The target is a bacterial acyltransferase. The site is a largely hydrophobic helical surface, bordered by arginines and by loops with exposed backbone groups.

Target sequence: MVIQTIWSPFYLSRKQGMSTWLSRFEPVVFRIPYGMISRFRVLIFRIFGMQLGNRNRFESGRARRLQQIRMGNLNHFTQGWFLWPEDTPSNDHRIIIGNNNYFNRNVMIDACMRIEIGDNNMFGPDVYITDSNHTHGVGLNPHQQPMEKGKVRIGNGCWIGAKAVILKDVQLGDYCVVAAGAVVTRSFPAGSVIMGVPARLKA

The starting binder is a 72-residue, three-helix minibinder: RKEIETPDELRAYYAEQMARLLRLGAAQDAGDGGAAAEIERVVAEHAQRRQEYFGRHPDPALNQELMDTWLP

This is the structural model for those sequences.
């Protein structure tokens, strides 16, 4: 709560000595609509088919194919989040998120098969998670290549550092730590601390 | 009840229900004890009528338009 208040227009005005007669209007303009926006987003998500539990909080972000997204309770998505199931019909959930996860700014989840995230994880800013990539073939342009797919699973209590990339077929056990900037190309058991490109266990 | 049969009718329905939800949210914040239950009813009805409309009238372009209009 305090950290979000620091960056709100209301807080900045007060820090700058905004003791003018205009200060009596700023709390209404910037604070109440701000809180209603997140609740309104959740109502819209449900109308468009997303299954989600209670007390989830969403700052500004983007999503599509909302019926392919399911999540539990108490998740917090900060500015710039991207929940991006493949733009094709499916009766399955391509993105499944548990409870009490924190997604820092600009976290992108790009799912064409299935990405599952458990509970109590923290994701640093600019983390990218994908369960597919284009195959590489001689004599074909990249957009002509077929997609290679492999579901991704992140367990519980993981800490995913800023700008980390998690690629297809990766399963991370509980309480893993992924260093900032790491590129995770394979699975690691619970409690692993991993870093680098490609990510490896910390020595 | 009257079925929603045209894109313009659906657009009008969305506008009406979204305005209603904003008013109910304000009422809830002001302590209206019935607002939460009414919000749940309005959301459930809206989701159902949306699903019924697109079941009868598949229209991906209209669906995208409504998402672009109402997702903040």
């Amino acid at each position: 709560m305090v950290i979000q208040t620091i960056w709100s227009p209301f807080y900045l005005s007060r820090k700058q000595g905004m003791s003018t007669w205009l200060s009596r209007f700023e709390p209404v303009v910037f604070r109440i609509p701000y809180g209603m926006i997140s609740r309104f987003r959740v109502l819209i998500f449900r109308i468009f088919g997303m299954q989600l539990g209670n007390r989830n909080r969403f700052e500004s972000g983007r999503a599509r194919r909302l019926q392919q997204i399911r999540m539990g309770n108490l998740n917090h998505f900060t500015q710039g989040w991207f929940l991006w199931p493949e733009d094709t019909p499916s009766n399955d959930h391509r993105i499944i998120i548990g409870n009490n996860n924190y997604f820092n700014r600009n976290v992108m989840i790009d799912a064409c098969m299935r990405i599952e995230i458990g509970d109590n994880n923290m994701f640093g800013p600019d983390v990218y998670i994908t369960d597919s990539n284009h195959t590489h073939g001689v004599g074909l342009n990249p957009h002509q290549q077929p997609m290679e797919k492999g579901k991704v699973r992140i367990g519980n209590g993981c800490w995913i550092g800023a700008k980390a990339v998690i690629l297809k077929d990766v399963q991370l056990g509980d309480y893993c730590v992924v260093a900032a900037g790491a590129v995770v190309t394979r699975s690691f058991p619970a409690g692993s601390v991993i870093m680098g490109v490609p990510a490896r266990l910390k020595a | 009840r009257k079925e929603i049969e045209t894109p313009d009718e659906l657009r009008a329905y969305y506008a009406e229900q979204m305005a209603r939800l904003l008013r109910l949210g304000a009422a809830q914040d002001a302590g209206d004890g019935g607002a939460a239950a009414e919000i749940e009813r309005v959301v459930a009805e809206h989701a159902q009528r949306r699903q019924e409309y697109f079941g009868r009238h598949p229209d991906p372009a209209l669906n995208q338009e409504l998402m672009d209009t109402w997702l903040p």

Every complex described here is a computer model, so both the structures and the outcomes are predictions, not measurements. Each design is compared with the parent sequence, meaning the best one up to that point.

## Design 1: M18Y and D29L

With M18Y and D29L together in helix 1, predicted affinity is lower. In the parent, binder M18 lies against target F40, I44 and I47, and D29 forms a salt bridge with target R39. The variant cannot be placed reliably. Tyrosine may be too bulky and leucine cannot pair with a charge, but their effects can't be separated here.

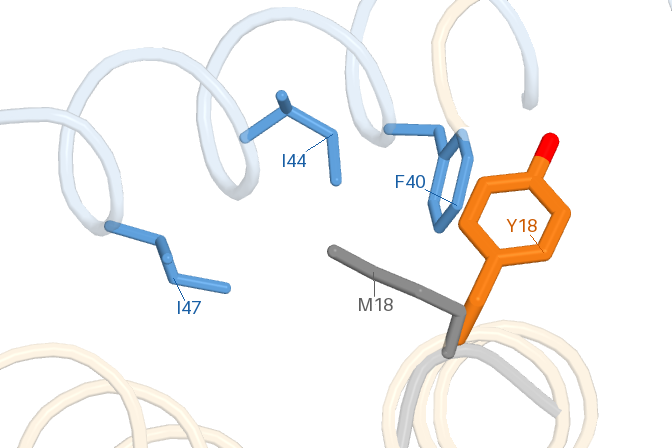
M18Y laid onto the parent's pose, with the old side chain in gray, the new one in orange, and target F40, I44 and I47 in blue. Only one of the repeated predictions is pictured each time, with dashes for its possible hydrogen bonds; the description keeps to bonds found in a majority of the models.

## Design 2: H46Y

H46Y, in helix 2, comes out behind in the prediction. The histidine rests on target I47, while the tyrosine version has no dependable binding geometry. A plausible reading is that the larger ring lacks room between the helices.

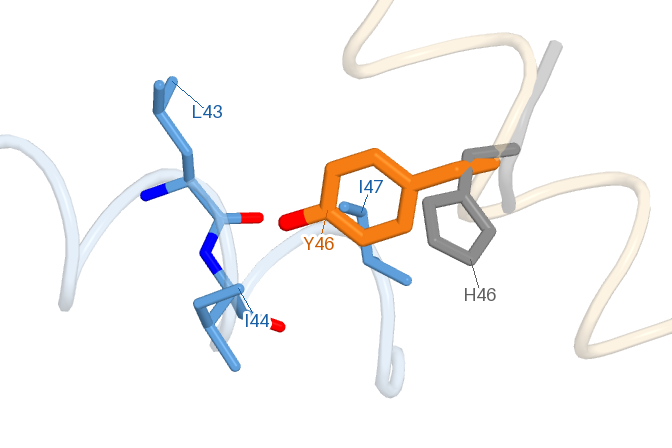
H46Y overlaid on the parent's pose, beside target L43, I44 and I47.

## Design 3: N63Y

N63Y, in helix 3, makes the modelled interaction much stronger. Asparagine only grazes target F48. Tyrosine packs against target F48 and R65 and hydrogen-bonds to the backbone of target F48 and L66, so it probably suits this spot by offering both a broad ring and a polar tip.

Elsewhere, binder R50 and Q64 gain hydrogen bonds to the target backbone at I47 and A63 respectively, and L71 reaches target R41. N63Y is carried forward.

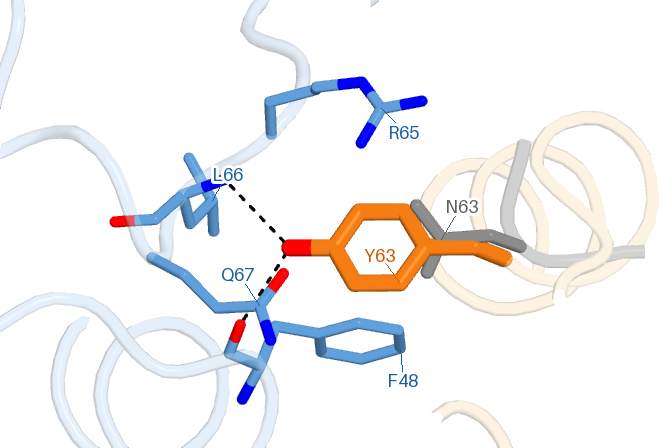
N63Y with target F48, R65, L66 and Q67, the old binder overlaid on the new pose.

## Design 4: R50L and D68I

Combining R50L in helix 2 with D68I in helix 3 lowers predicted affinity sharply. In the parent, R50 bonds to the backbone of target I47 and leans on target F48, while D68 pairs with target R62. Neither replacement can make those polar interactions, which may be why no trustworthy complex emerges.

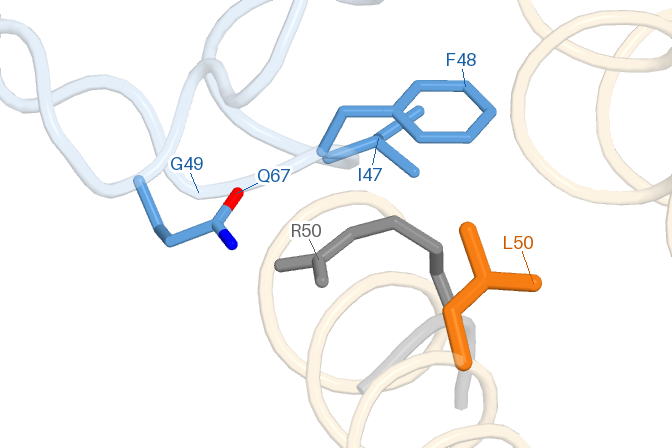
R50L near target I47, F48, G49 and Q67.

## Design 5: D8L

The helix 1 change D8L falls far behind in the prediction. Neither residue has a lasting contact with the target, although binder L22 loses target I32 and Y63 loses target R65. Aspartate often stabilizes the beginning of a helix, so the effect could be indirect, but the contacts at position 8 don't explain it.

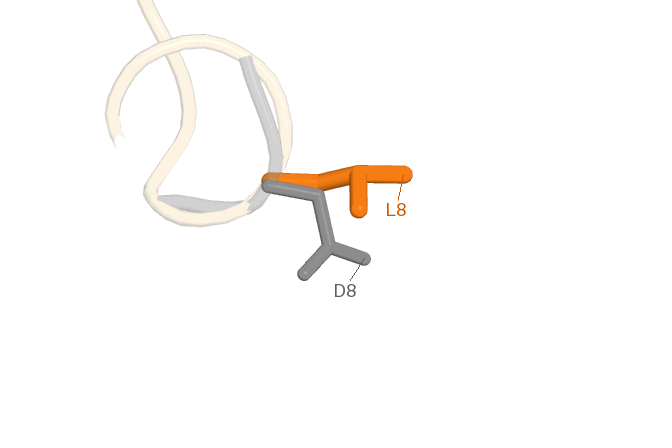
D8L with the old binder overlaid on the new pose and no target residue close enough to draw.

## Design 6: Y14Q

With Y14Q in helix 1, the modelled interaction gets much weaker. The parent's tyrosine covers target I47 and F48, and the variant's placement is uncertain. Glutamine is smaller and more polar, and likely a poor substitute for a ring against these nonpolar side chains.

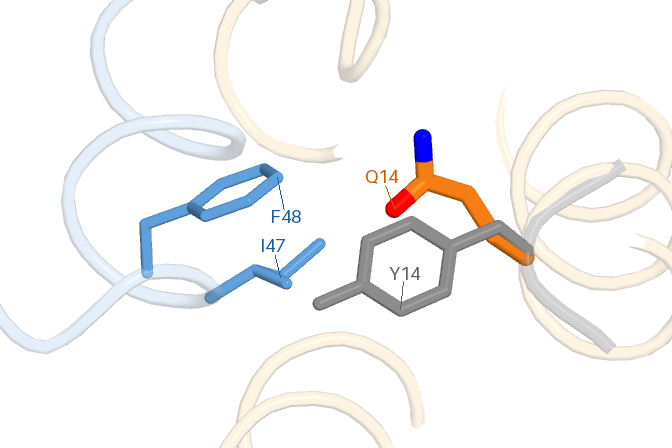
Y14Q laid onto the parent's pose next to target I47 and F48.

## Design 7: D29Q

Predicted affinity is far lower for D29Q. The salt bridge to target R39 gives way to glancing contact with target M36 and R39. In helix 2, V43 also loses target L43 and A47 loses target I47. Since glutamine is still polar, the negative charge seems to be what matters, consistent with design 1.

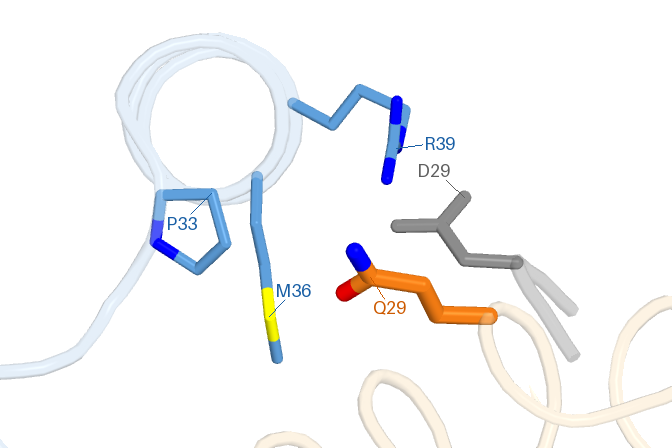
D29Q beside target P33, M36 and R39.

## Design 8: E65F

E65F, in helix 3, comes out far behind the parent sequence in the prediction. The glutamate only brushes target M18, and the variant has no reliable pose, so the contacts offer little explanation. Trading a charge for a large hydrophobic ring might disturb the binder itself.

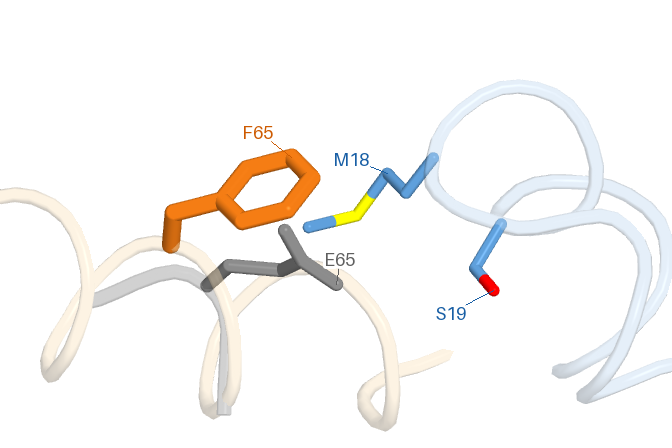
E65F overlaid on the parent's pose, near target M18 and S19.

## Design 9: T69S

T69S, also in helix 3, weakens the modelled interaction greatly. Threonine makes marginal contact with target M18, and serine makes no consistent contact. The binder shifts: V43 and R50 gain packing against target I47, and W70 against target I44, while binder M18 loses target I47 and P72 loses target I37 and F40. Threonine's methyl group may help position the binder's C-terminal end.

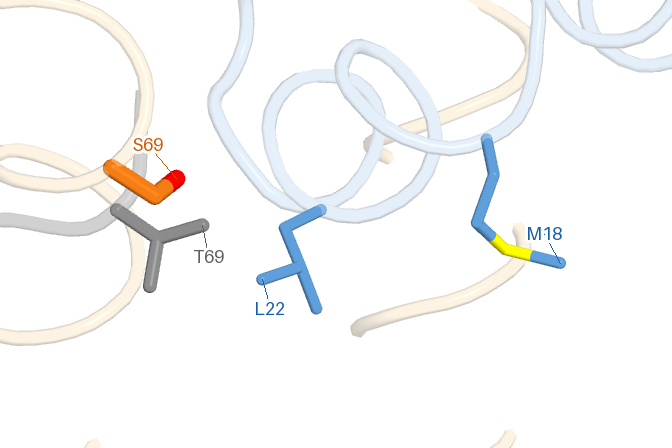
T69S with target M18 and L22.

## Design 10: G25L

G25L, in helix 1, gives higher predicted affinity. Glycine scarcely reaches target M36, whereas leucine nestles among target M36, R39, F40 and L43. Binder M67 also picks up target R64. Leucine appears to fill a vacant, mostly nonpolar space, and it generally favors a helix more than glycine does. G25L joins N63Y in the parent sequence.

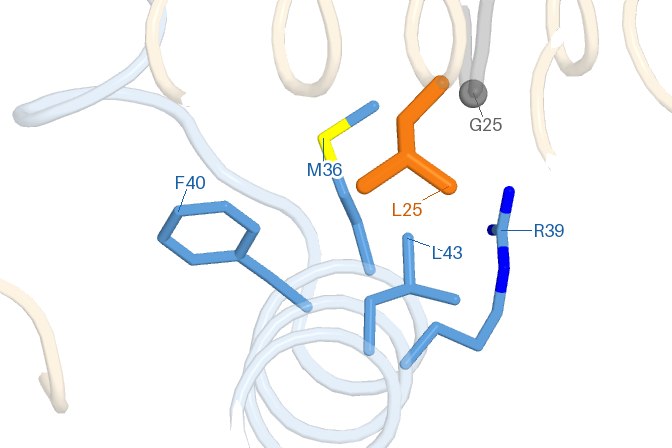
G25L among target M36, R39, F40 and L43.

## Design 11: Q64F

Putting Q64F into helix 3 leaves predicted affinity much lower. Glutamine hydrogen-bonds to the backbone of target A63 and lies along target R64. Phenylalanine cannot make that bond and instead meets target D87, an unpromising partner for a nonpolar ring. Binder L21 gains target L43, but Y63 loses its bond to target L66, Y14 loses target I47, and P72 loses target I37. This loop seems to need a polar partner.

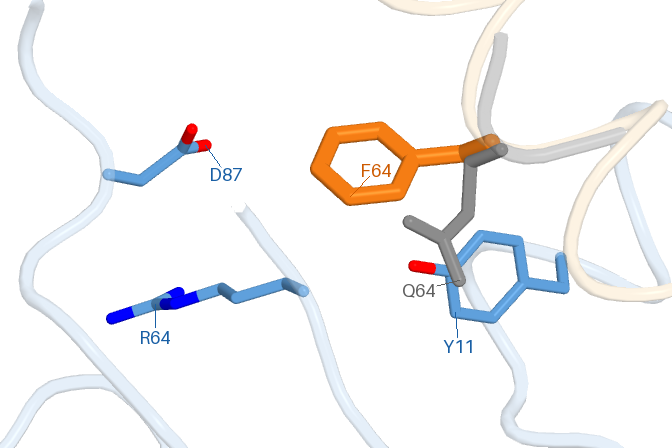
Q64F with target Y11, R64 and D87, the old binder overlaid on the new pose.

## Design 12: H46A and W70F

H46A in helix 2 and W70F in helix 3 together come out ahead in the prediction. Alanine keeps the contact with target I47, which fits the idea from design 2 that extra bulk is unhelpful there. Tryptophan only skims target F40 and I44, while phenylalanine settles against the aromatic target residues W21 and F25.

Binder L21 gains target L43, though binder Y14, M18 and M67 lose target F48, I47 and R64 respectively. Either change could account for the improvement, and both are carried forward.

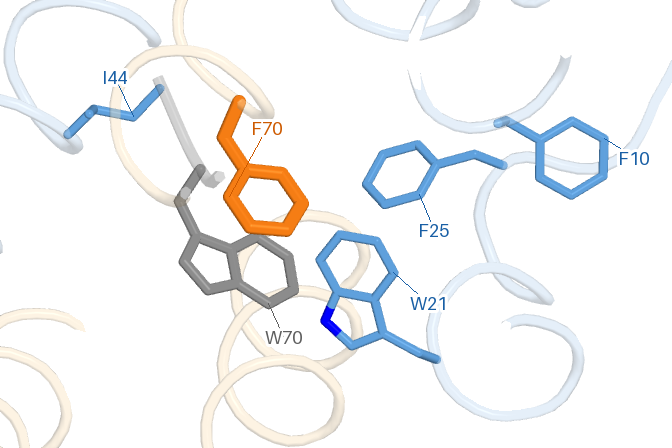
W70F with target F10, W21, F25 and I44.

## Design 13: R50L and L71F

The modelled interaction gets weaker when R50L is paired with L71F in the C-terminal tail. L50 still touches target F48 but lacks the bond to the target I47 backbone. F71 keeps target R41 and I44 and gives up F45.

The pose moves, with Y14 switching from target I47 to F48 and F70 gaining target F40. Y63 loses its bond to target L66, and Q64 its packing against target R64. This pair alone doesn't show which change is responsible.

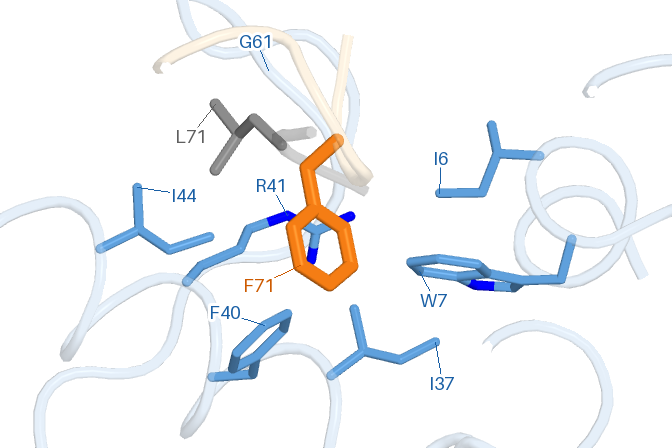
L71F and its target surroundings, including I37, F40, R41 and I44.

## Design 14: A12S and A19S

A12S and A19S leave predicted affinity about the same. These helix 1 alanines sit at the fringe, A12 just reaching target W21 and A19 target R24 and F25. Neither serine holds a contact, so apparently little is at stake. The parent sequence stays as it is.

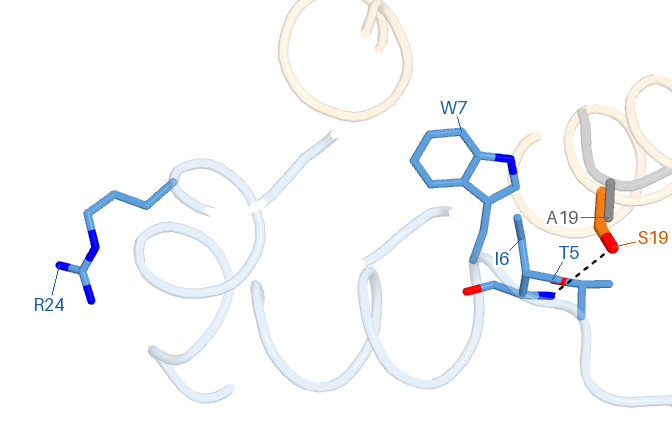
A19S near target T5, I6, W7 and R24.

## Design 15: L66H

L66H, in helix 3 of the binder, comes out roughly level in the prediction. Histidine packs against target F48, as leucine does. The binder shifts, its M18 gaining target W21 and I47, Y14 trading target I47 for F48, and D68 losing its salt bridge with target R62. These gains and losses may offset each other, and the change is not kept.

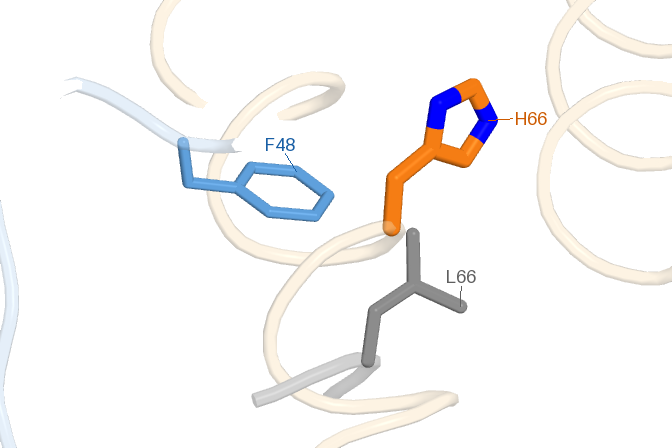
L66H against target F48.

## Design 16: R23E

With R23E in helix 1, the modelled interaction is essentially unchanged. Neither side chain engages the target consistently, which probably explains why reversing the charge is tolerated. The parent keeps R23.

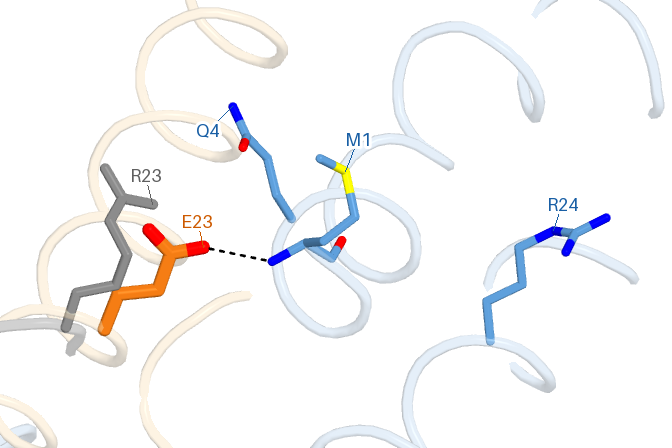
R23E with target M1, Q4 and R24.

## Design 17: R50L

R50L on its own lowers predicted affinity. Leucine preserves packing against target F48 but not the hydrogen bond to the target I47 backbone. The contacts of binder Y14, Y63, Q64 and F70 change just as in design 13, so those rearrangements don't require L71F. Arginine probably fits because its long stem packs while its tip reaches a backbone carbonyl at the end of the target helix.

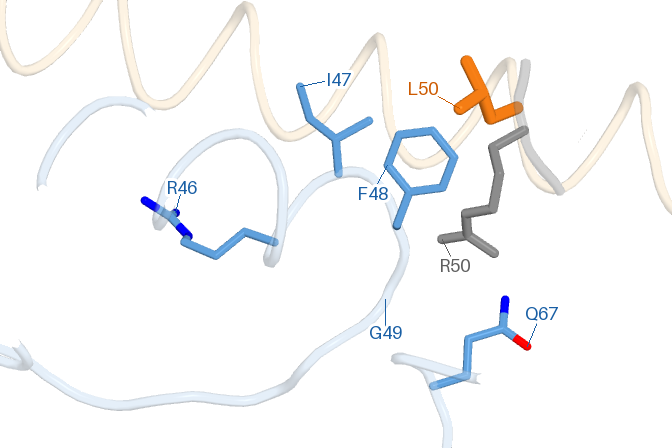
R50L beside target R46, I47, F48, G49 and Q67.

## Design 18: R50L and T69R

R50L combined with T69R comes out behind in the prediction. L50 again keeps only the contact with target F48, and R69 finds no steady partner where threonine rests on target W21. As the pose shifts, Y14 moves from target I47 to F48, F70 gains target F40 while P72 loses it, and Q64 loses target R64. Because R50L is unfavorable alone, the cost of T69R is unclear.

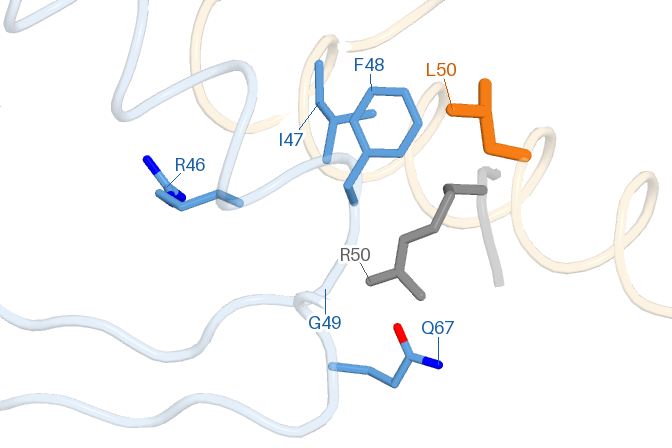
R50L in the design that also carries T69R, with target R46, I47, F48, G49 and Q67.

## What the predictions favor

The best overall is design 12, which carries G25L, H46A, N63Y and W70F. Its complex is modelled with confidence, and its predicted affinity is far higher than that of the starting binder.

Final sequence: RKEIETPDELRAYYAEQMARLLRLLAAQDAGDGGAAAEIERVVAEAAQRRQEYFGRHPDPALYQELMDTFLP

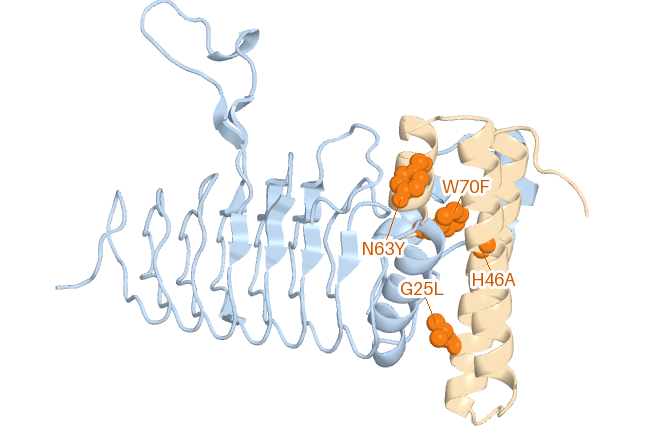
The whole final complex, with the target in pale blue, the binder in pale orange, and side chains that differ from the start as orange spheres.

The predictions favor nonpolar coverage of the target helix from M36 to F48. On the binder, that means an aromatic ring at 14, methionine at 18, and leucine at 25 and 71. A small residue at 46 and a phenylalanine at 70, the latter facing target W21 and F25, are favored as a pair.

Around that core, the models prefer specific polar partners. Tyrosine at binder position 63, the largest predicted gain, and arginine at 50 both pack against target F48 while bonding to the target backbone. Glutamine at 64 bonds to the backbone of target A63, and aspartate at 29 pairs with target R39.

The changes to avoid, by these predictions, are those that remove these polar interactions or add bulk at 46. Binder D8, E65 and T69 are also best left alone despite their sparse contacts, whereas positions 12, 19, 23 and 66 tolerate the substitutions tried.